The target was a DUF4272 domain-containing protein from the Telluria group.

Target sequence: MEYLKSQNEEQLRALGVGVNLHLPCIESLEEVEPRSASDVAKQLVALSYMIRIGYDYPIAEAREGLAQLEILDILGSTAKKILESGELTEQQKIDLTWQAEAAQSLAWALGMTELDHTRPCDEDLADRTPFGEGEREFIQAAQLRPMSEIQQQVDLIYRMHWYAVNCRLVGEACVLNESIIRERRRALDWMYGVAEDWDQVPMDT

Starting nanobody, numbered sequentially along the chain: QVQLQESGGGLVQAGGSLRLSCAASGSSVSIYPMTWYRQAPGKQREWVATMLTPRSILYASSVEGRFTLSRDNAKNTVYLQMNSLKPEDTAVYYCNLRVYGDMYWGQGTQVTVSS

Predicted complex (target, then binder):
């Protein structure tokens, strides 16, 4: 674990990201229960529906689609409440549209795209995730990148998140967008098994 | 600063067609989702269609099969092709650009469908 921390700190320096040497190592693979490739693919498909709700796709149609796929249970409690009530606030619409950044992390883990934390998510990510057709085949065929690569990103994004928060707190300009980093960290932490609830916002920076 | 300009509205007979345009400046329509809404007098604003990407387009059930979104990146413009128009389609049509938590609206263009 110390080697992983040290390698990522060197990578942060190369990106112009400030390093906090006091941040601990993340959990080892023996300390976590990572999600399966099937679970990651289910979450990506479910997010594709939820993001579309943020752009006014009808909630009832999204609920029906997710229920037919039998993947409603992959969702966090906030998403389940939106689907159940058929209503959402303007802030919830905004929050759902930001989940496109979490979807980028999931898609990366499934080998579908790259993960560059200095840039927004892919413009065409929605085109590469099944919607209305082909979802079951996509979930069944899903494969993850090696867990060592996912672990490296969990450690990296944890340290990036600290830096983005610190820049805001001290009033300094930051090469990283805090909202992008936070949403990508949500997906990475969930995949690694350090966050059980999708809605859990990382608090430790 | 993001600005949106709708055009192409007008008066048309039922069964006719119109093409609405939404030209953007200060942001790219190729990067961020574009949405059309409409509002008839005395009614709430109604979602019509969203272009997430040129290949991922969502339509309200009331217009699906009759309306088509398209985009011209060179002109930074999104089009709403409206075919088989009905009197129920009479409304002011608005385009909206969503840049994450920020929403930008055009002034609207009137569409009137006579019976």
């Amino acid at each position: 674990m110390e080697y992983l921390k040290s390698q990522n700190e060197e990578q942060l320096r190369a990106l112009g990201v400030g390093v906090n040497l006091h941040l601990p190592c993340i959990e080892s693979l023996e300390e976590v229960e990572p999600r399966s490739a099937s679970d990651v693919a289910k979450q990506l498909v479910a997010l594709s529906y939820m993001i579309r709700i943020g752009y006014d796709y009808p909630i009832a149609e999204a609920r029906e689609g997710l229920a037919q796929l039998e993947i409603l249970d992959i969702l966090g409690s906030t998403a389940k409440k939106i689907l159940e009530s058929g209503e959402l606030t303007e802030q919830q619409k905004i929050d759902l549209t930001w989940q496109a950044e979490a979807a980028q992390s999931l898609a990366w883990a499934l080998g579908m795209t790259e993960l560059d934390h200095t840039r927004p998510c892919d413009e065409d990510l929605a085109d590469r995730t099944p919607f209305g057709e082909g979802e079951r085949e996509f979930i069944q065929a899903a494969q993850l990148r090696p867990m060592s690569e996912i672990q490296q990103q969990v450690d990296l994004i944890y340290r990036m998140h600290w830096y983005a928060v610190n820049c805001r707190l001290v009033g300094e300009a930051c090469v990283l967008n805090e909202s992008i980093i936070r949403e990508r960290r949500r997906a990475l932490d969930w995949m690694y098994g350090v966050a059980e609830d999708w809605d859990q916002v990382p608090m430790d920076t | 600063q993001v600005q949106l300009q709708e055009s192409g509205g007008g008066l048309v007979q039922a069964g006719g067609s119109l093409r609405l345009s939404c030209a953007a400046s200060g942001s790219s329509v190729s990067i961020y989702p574009m949405t059309w809404y409409r509002q008839a007098p005395g009614k709430q604003r109604e979602w019509v269609a969203t272009m997430l990407t040129p290949r991922s387009i969502l339509y309200a059930s009331s217009v699906e099969g009759r309306f088509t979104l398209s985009r011209d990146n060179a002109k930074n413009t999104v089009y709403l092709q409206m075919n088989s128009l009905k009197p129920e389609d009479t409304a002011v049509y608005y385009c909206n650009l969503r840049v994450y938590g920020d929403m930008y609206w055009g002034q609207g263009t009137q569409v009137t469908v006579s019976s």

Every structure and effect described here came from a model's prediction of the interface, and none was measured.

The first design carried Val99Arg in the binder's CDR3, where valine had no steady contact with the target. By the model, it was less likely to bind than the starting nanobody, which remained the reference. No reliable pose emerged, so contacts could not explain the loss.

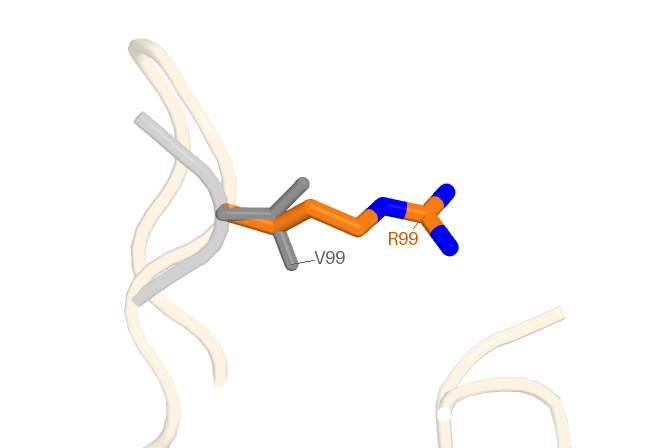
Val99Arg is laid onto the earlier pose, old side chain gray and new one orange, with no target residue (blue in close-ups) near enough to draw. In every panel, a dashed line is a polar contact in that particular model; the description keeps to bonds found in a majority of the models.

Ser56Tyr replaced a CDR2 serine that hydrogen-bonded to target Asp127. The model judged binding less likely and could not place the nanobody with confidence. The ring may have been too bulky for this polar site.

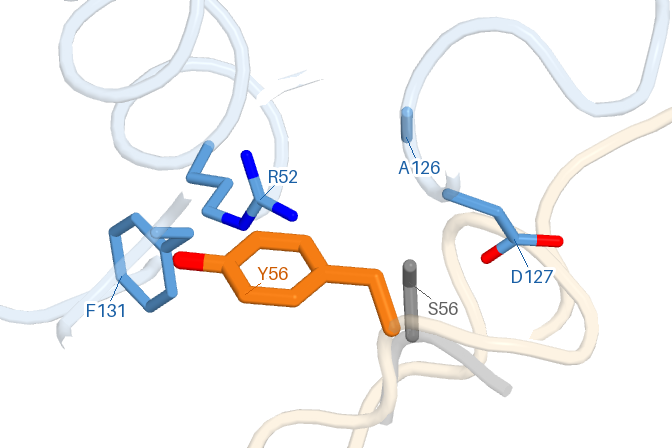
Ser56Tyr is laid onto the earlier pose beside target Arg52, Ala126, Asp127 and Phe131.

Ser56Asn changed the same partner of target Asp127. This design was far more likely to bind, by the model, and became the reference. Asparagine kept the hydrogen bond and added one to target Arg52, while binder Ile31 came to rest against target Glu123. An amide can both donate and accept hydrogen bonds and reaches farther than serine, which probably let it bridge the two oppositely charged residues.

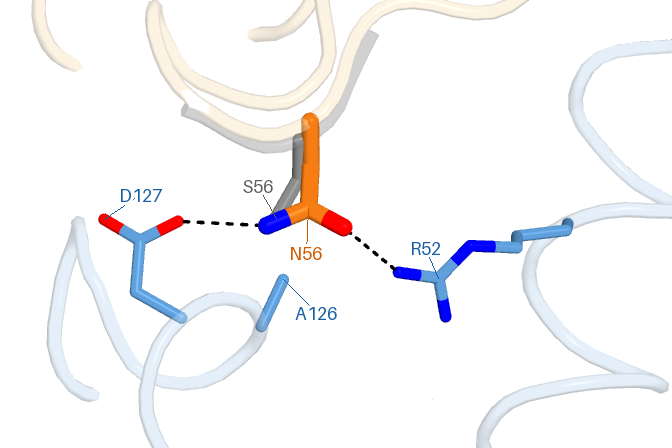
Ser56Asn is shown with target Arg52, Ala126 and Asp127.

Val29Ser altered a CDR1 residue with no lasting target contact. Predicted binding became more likely, and the mutation joined Asn56 in the reference. Serine made no steady contact either, but binder Tyr100 gained packing against target Thr97, and binder Ile31 lost its packing against target Glu123. Any benefit was presumably indirect, perhaps through the shape of the loop.

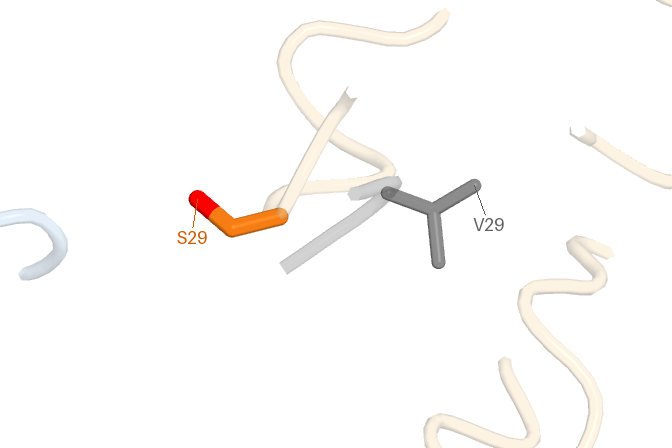
Val29Ser is shown with the old binder laid onto the new pose and no target residue near enough to draw.

Pro33Leu in CDR1 was paired with Leu52Tyr in CDR2. Both original residues lay against target Tyr55, and the leucine also met target Arg52. The model rated the pair far less likely to bind. The new side chains kept those partners, but binder Thr50 lost its hydrogen bond to the backbone of target Tyr55, and binder Trp47 and Asn56 lost packing against target Asp56 and Ala126, respectively. Extra bulk may have pushed the surfaces apart, though neither mutation could be blamed alone.

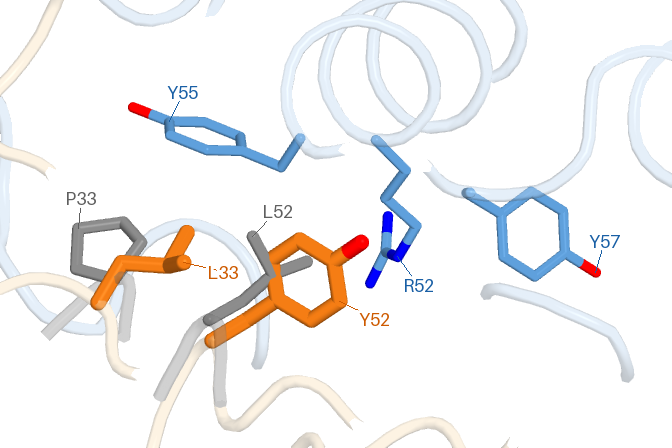
Pro33Leu and Leu52Tyr are shown with target Arg52, Tyr55 and Tyr57.

Tyr100Asp replaced a CDR3 tyrosine that packed against target Thr97, Trp98 and Glu101 and hydrogen-bonded to that glutamate. Binding was far less likely in the prediction. Aspartate only grazed target Trp98, and binder Arg98 lost a salt bridge to target Glu90. A short acid probably gave up the ring's packing while bringing negative charge toward target Glu101.

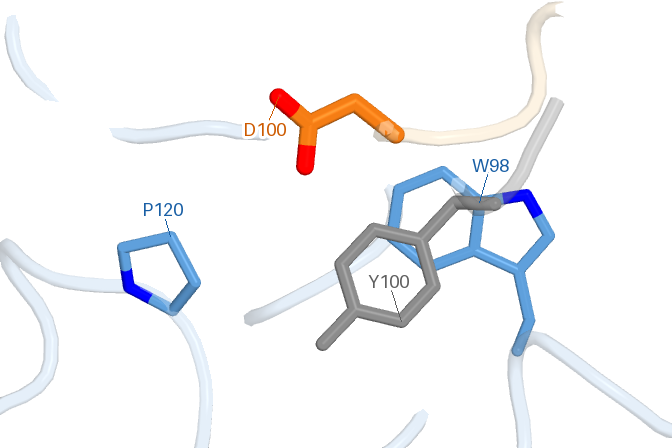
Tyr100Asp is shown near target Trp98 and Pro120, with the old binder laid onto the new pose.

Pro33Ala trimmed the binder residue resting on target Tyr55. The design came out less likely to bind in the model. Alanine still touched the tyrosine, but binder Trp47 lost contact with target Pro58, and binder Arg98 no longer sat near the like charge of target Lys93. Proline may have helped set how this face of the nanobody was seated.

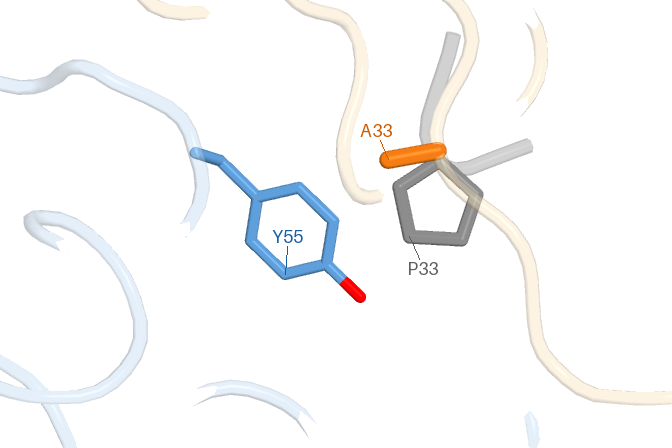
Pro33Ala is shown with target Tyr55.

Tyr100Gln put a neutral amide in place of the ring that met target Thr97, Trp98 and Glu101. This lowered the modelled likelihood of binding. Glutamine retained only the packing against target Trp98, and binder Arg98 lost both its salt bridge to target Glu90 and its proximity to target Lys93. A flexible polar side chain seemed a poor substitute for the broad ring.

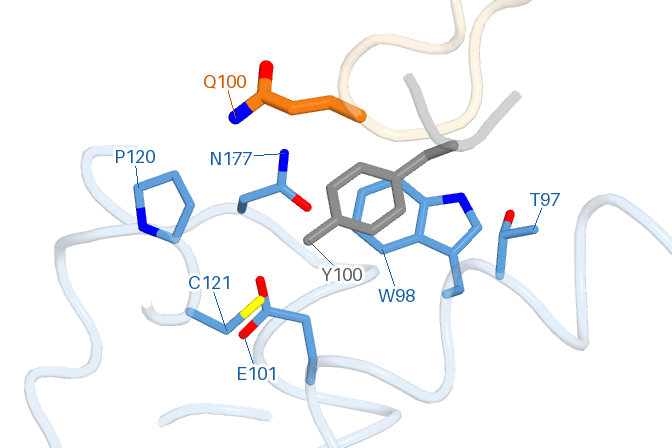
Tyr100Gln is shown with target residues including Thr97, Trp98, Glu101 and Pro120.

Pro33Tyr placed an aromatic ring where proline had contacted target Tyr55. According to the model, this design was less likely to bind than the reference. The contact persisted, and binder Leu52 gained packing against target Ala126, so the contacts did not account for the decline.

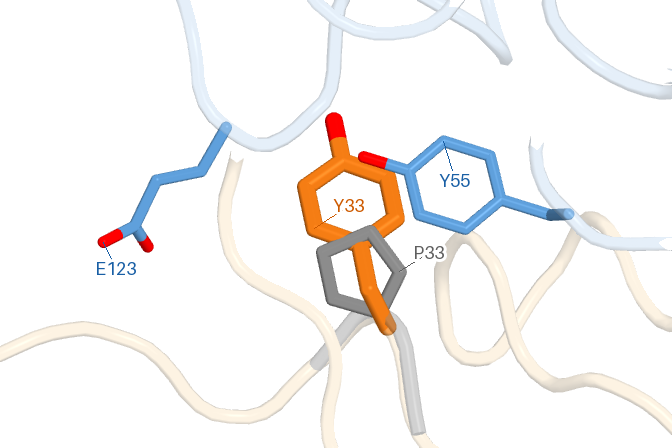
Pro33Tyr is shown with target Tyr55 and Glu123.

Another design combined Pro33Ala and Tyr100Lys, changing the proline on target Tyr55 and the tyrosine on target Thr97, Trp98 and Glu101. Its predicted chance of binding fell sharply. Alanine stayed against target Tyr55, while lysine lay on target Trp98 and formed a salt bridge with target Glu101. Binder Asn56 gained a hydrogen bond to the backbone of target Ala126, and binder Arg98 a salt bridge to target Asp56. These polar gains apparently did not make up for what the two mutations removed.

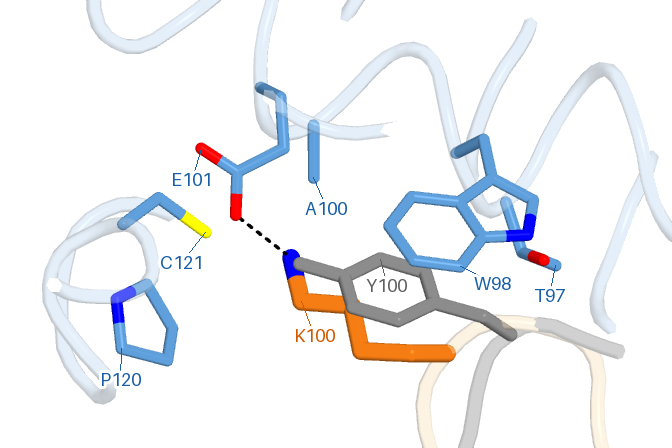
Tyr100Lys is shown with target Thr97, Trp98, Ala100, Glu101, Pro120 and Cys121.

Tyr100Leu exchanged the same tyrosine, with its packing and its hydrogen bond to target Glu101, for a purely hydrophobic residue. The model found it about as likely to bind, and the reference kept tyrosine. Leucine nestled against target Trp98 and Pro120, and binder Arg98 was no longer close to target Lys93. This suggested that nonpolar packing around the tryptophan mattered more than the hydrogen bond.

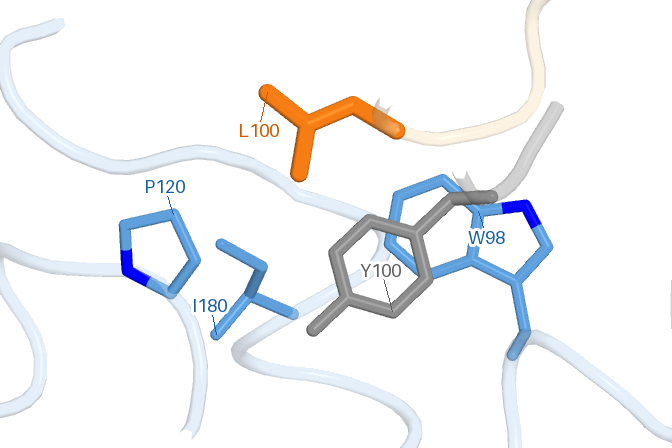
Tyr100Leu is shown near target Trp98, Pro120 and Ile180, with the old binder laid onto the new pose.

Tyr100Lys was then made alone, again removing the ring from target Thr97, Trp98 and Glu101. It left the nanobody far less likely to bind, by the model. Lysine contacted target Trp98 and formed the salt bridge with target Glu101, but that charge pair probably could not repay the cost of taking a charged group out of water. The large loss did not require Pro33Ala.

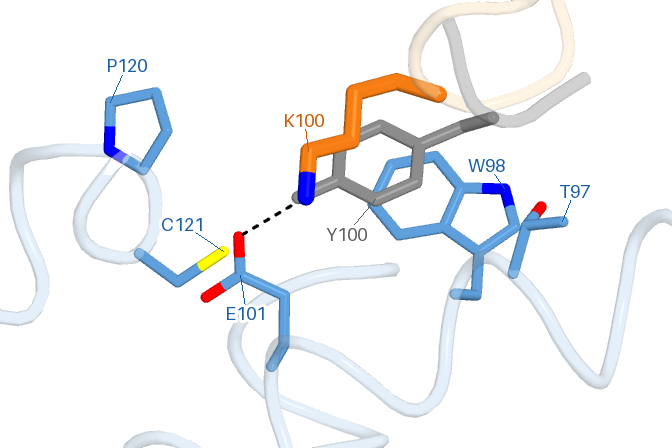
Tyr100Lys is shown with target Thr97, Trp98, Glu101, Pro120 and Cys121.

Pro33Ala was next combined with Val99Arg, changing the proline against target Tyr55 and a valine with no steady partner. The model made this design more likely to bind, and both mutations entered the reference. Alanine kept the contact with target Tyr55, and arginine packed against target Pro120. Since Pro33Ala alone had hurt the same reference, arginine appeared to supply the gain, perhaps through its longer reach. Yet Val99Arg had hurt the starting nanobody, so its value seemed to depend on one or more of binder Ser29, Ala33 and Asn56.

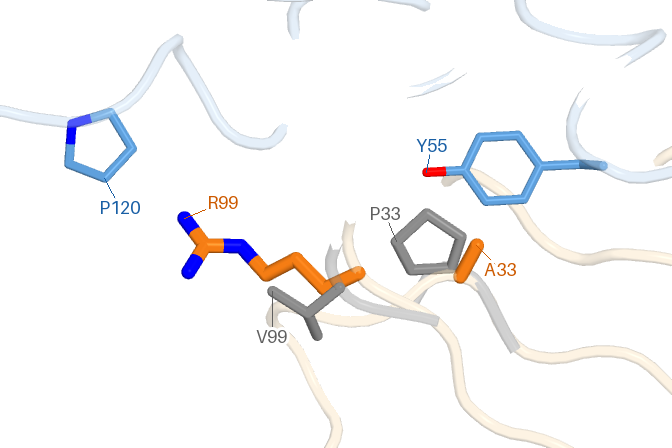
Pro33Ala and Val99Arg are shown with target Tyr55 and Pro120.

Thr53Ile replaced a CDR2 threonine that both touched and hydrogen-bonded to target Asp127. Modelled binding became far less likely. Isoleucine leaned on target Glu123 instead. Binder Tyr37 and Trp47 lost packing against target Asp56, and binder Thr50 lost its bond to the backbone of target Tyr55. Binder Ile31 did reach target Cys121, and the backbone of binder Tyr100 hydrogen-bonded to target Thr97. The threonine hydroxyl had probably anchored CDR2, and without it the interface shifted.

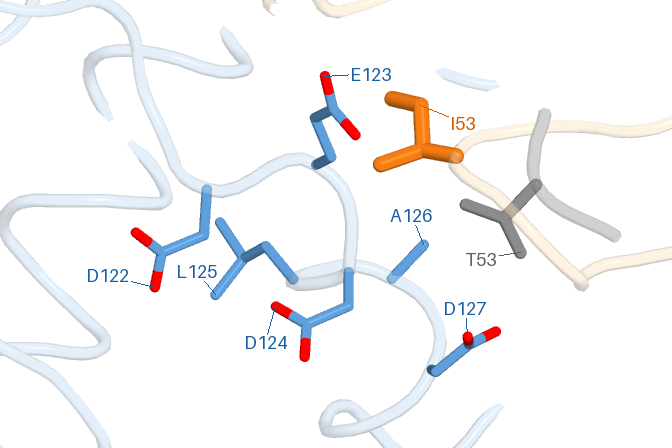
Thr53Ile is shown with the target stretch from Asp122 to Asp127.

Tyr100Arg put a long basic side chain where tyrosine had met target Thr97, Trp98 and Glu101. The result was less likely to bind, in the model's estimate. Arginine packed against target Thr97 and Trp98, hydrogen-bonded to that threonine's backbone and formed a salt bridge with target Glu101. As with lysine, charge pairing seemed unable to replace a hydrophobic side chain.

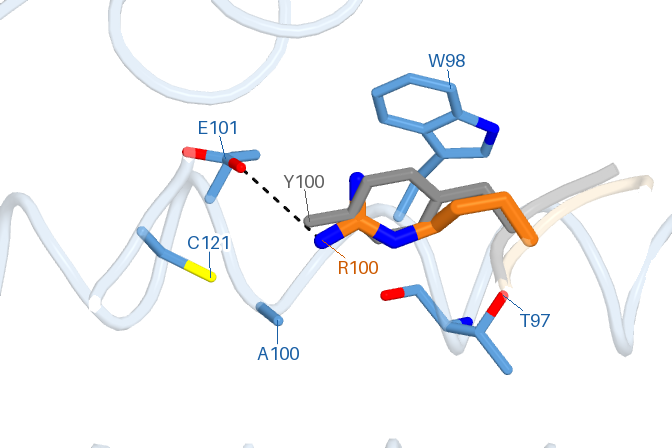
Tyr100Arg is shown with target Thr97, Trp98, Ala100, Glu101 and Cys121.

Ile31Glu changed a CDR1 residue that only brushed target Glu123. The predicted likelihood of binding was essentially unchanged, and the mutation was not kept. The new glutamate sat near the like charge of target Glu123, while binder Ser30 gained a hydrogen bond to that residue. The two effects may have cancelled.

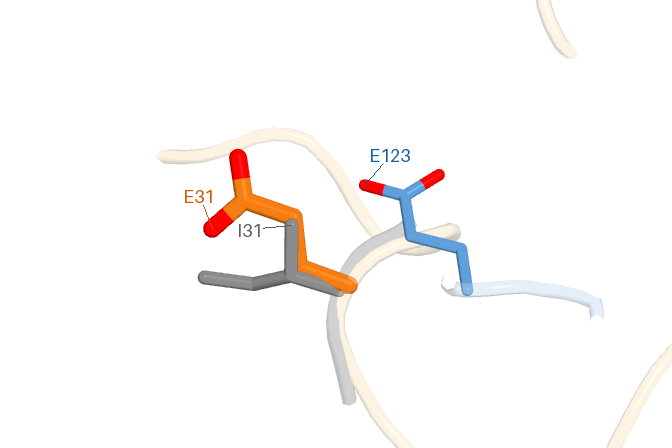
Ile31Glu is shown with target Glu123.

Ser30Lys altered the neighbouring CDR1 residue, which also made only glancing contact with target Glu123. By the model, this design was far less likely to bind. Lysine formed a salt bridge with the glutamate, normally a favorable contact, so the contacts left the loss unexplained.

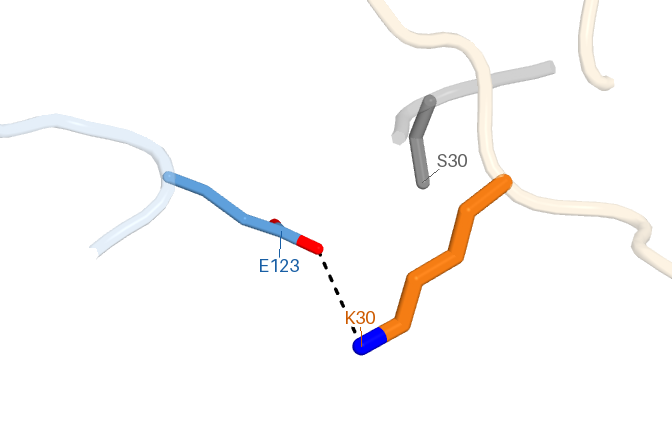
Ser30Lys is shown with target Glu123.

The best design overall carried Val29Ser, Pro33Ala, Ser56Asn and Val99Arg. Its interface was predicted with confidence, and the model rated it far more likely to bind than the starting nanobody.

Final sequence: QVQLQESGGGLVQAGGSLRLSCAASGSSSSIYAMTWYRQAPGKQREWVATMLTPRNILYASSVEGRFTLSRDNAKNTVYLQMNSLKPEDTAVYYCNLRRYGDMYWGQGTQVTVSS

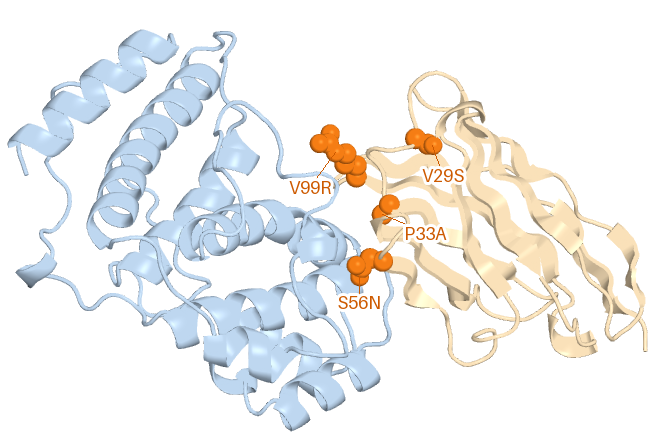
The whole final complex is shown with the target pale blue, the binder pale orange and the side chains that differ from the start as orange spheres.

The predictions favored compact hydrogen-bonding side chains in CDR2, with Thr53 on target Asp127 and Asn56 bridging target Arg52 and Asp127. Beside them, binder Ala33, Leu52 and Leu58 covered the patch formed by target Arg52, Tyr55, Tyr57 and Phe131. Framework Tyr37 and Trp47 held target Asp56, while binder Thr50 and Arg98 hydrogen-bonded to the target backbone at Tyr55 and Gly54, respectively. In CDR3, the model preferred tyrosine or leucine at position 100 against target Trp98. It also favored binder Ser29, which had no steady contact, and binder Arg99 against target Pro120 when accompanied by Ser29, Ala33 and Asn56.

In the binder, the predictions disfavored charged residues or glutamine at 100, isoleucine at 53, tyrosine at 56 or 33, and added bulk at 33 and 52 together. They also argued against adding a charge merely to make a salt bridge, since basic residues paired with target Glu101 or Glu123 consistently left the design less likely to bind.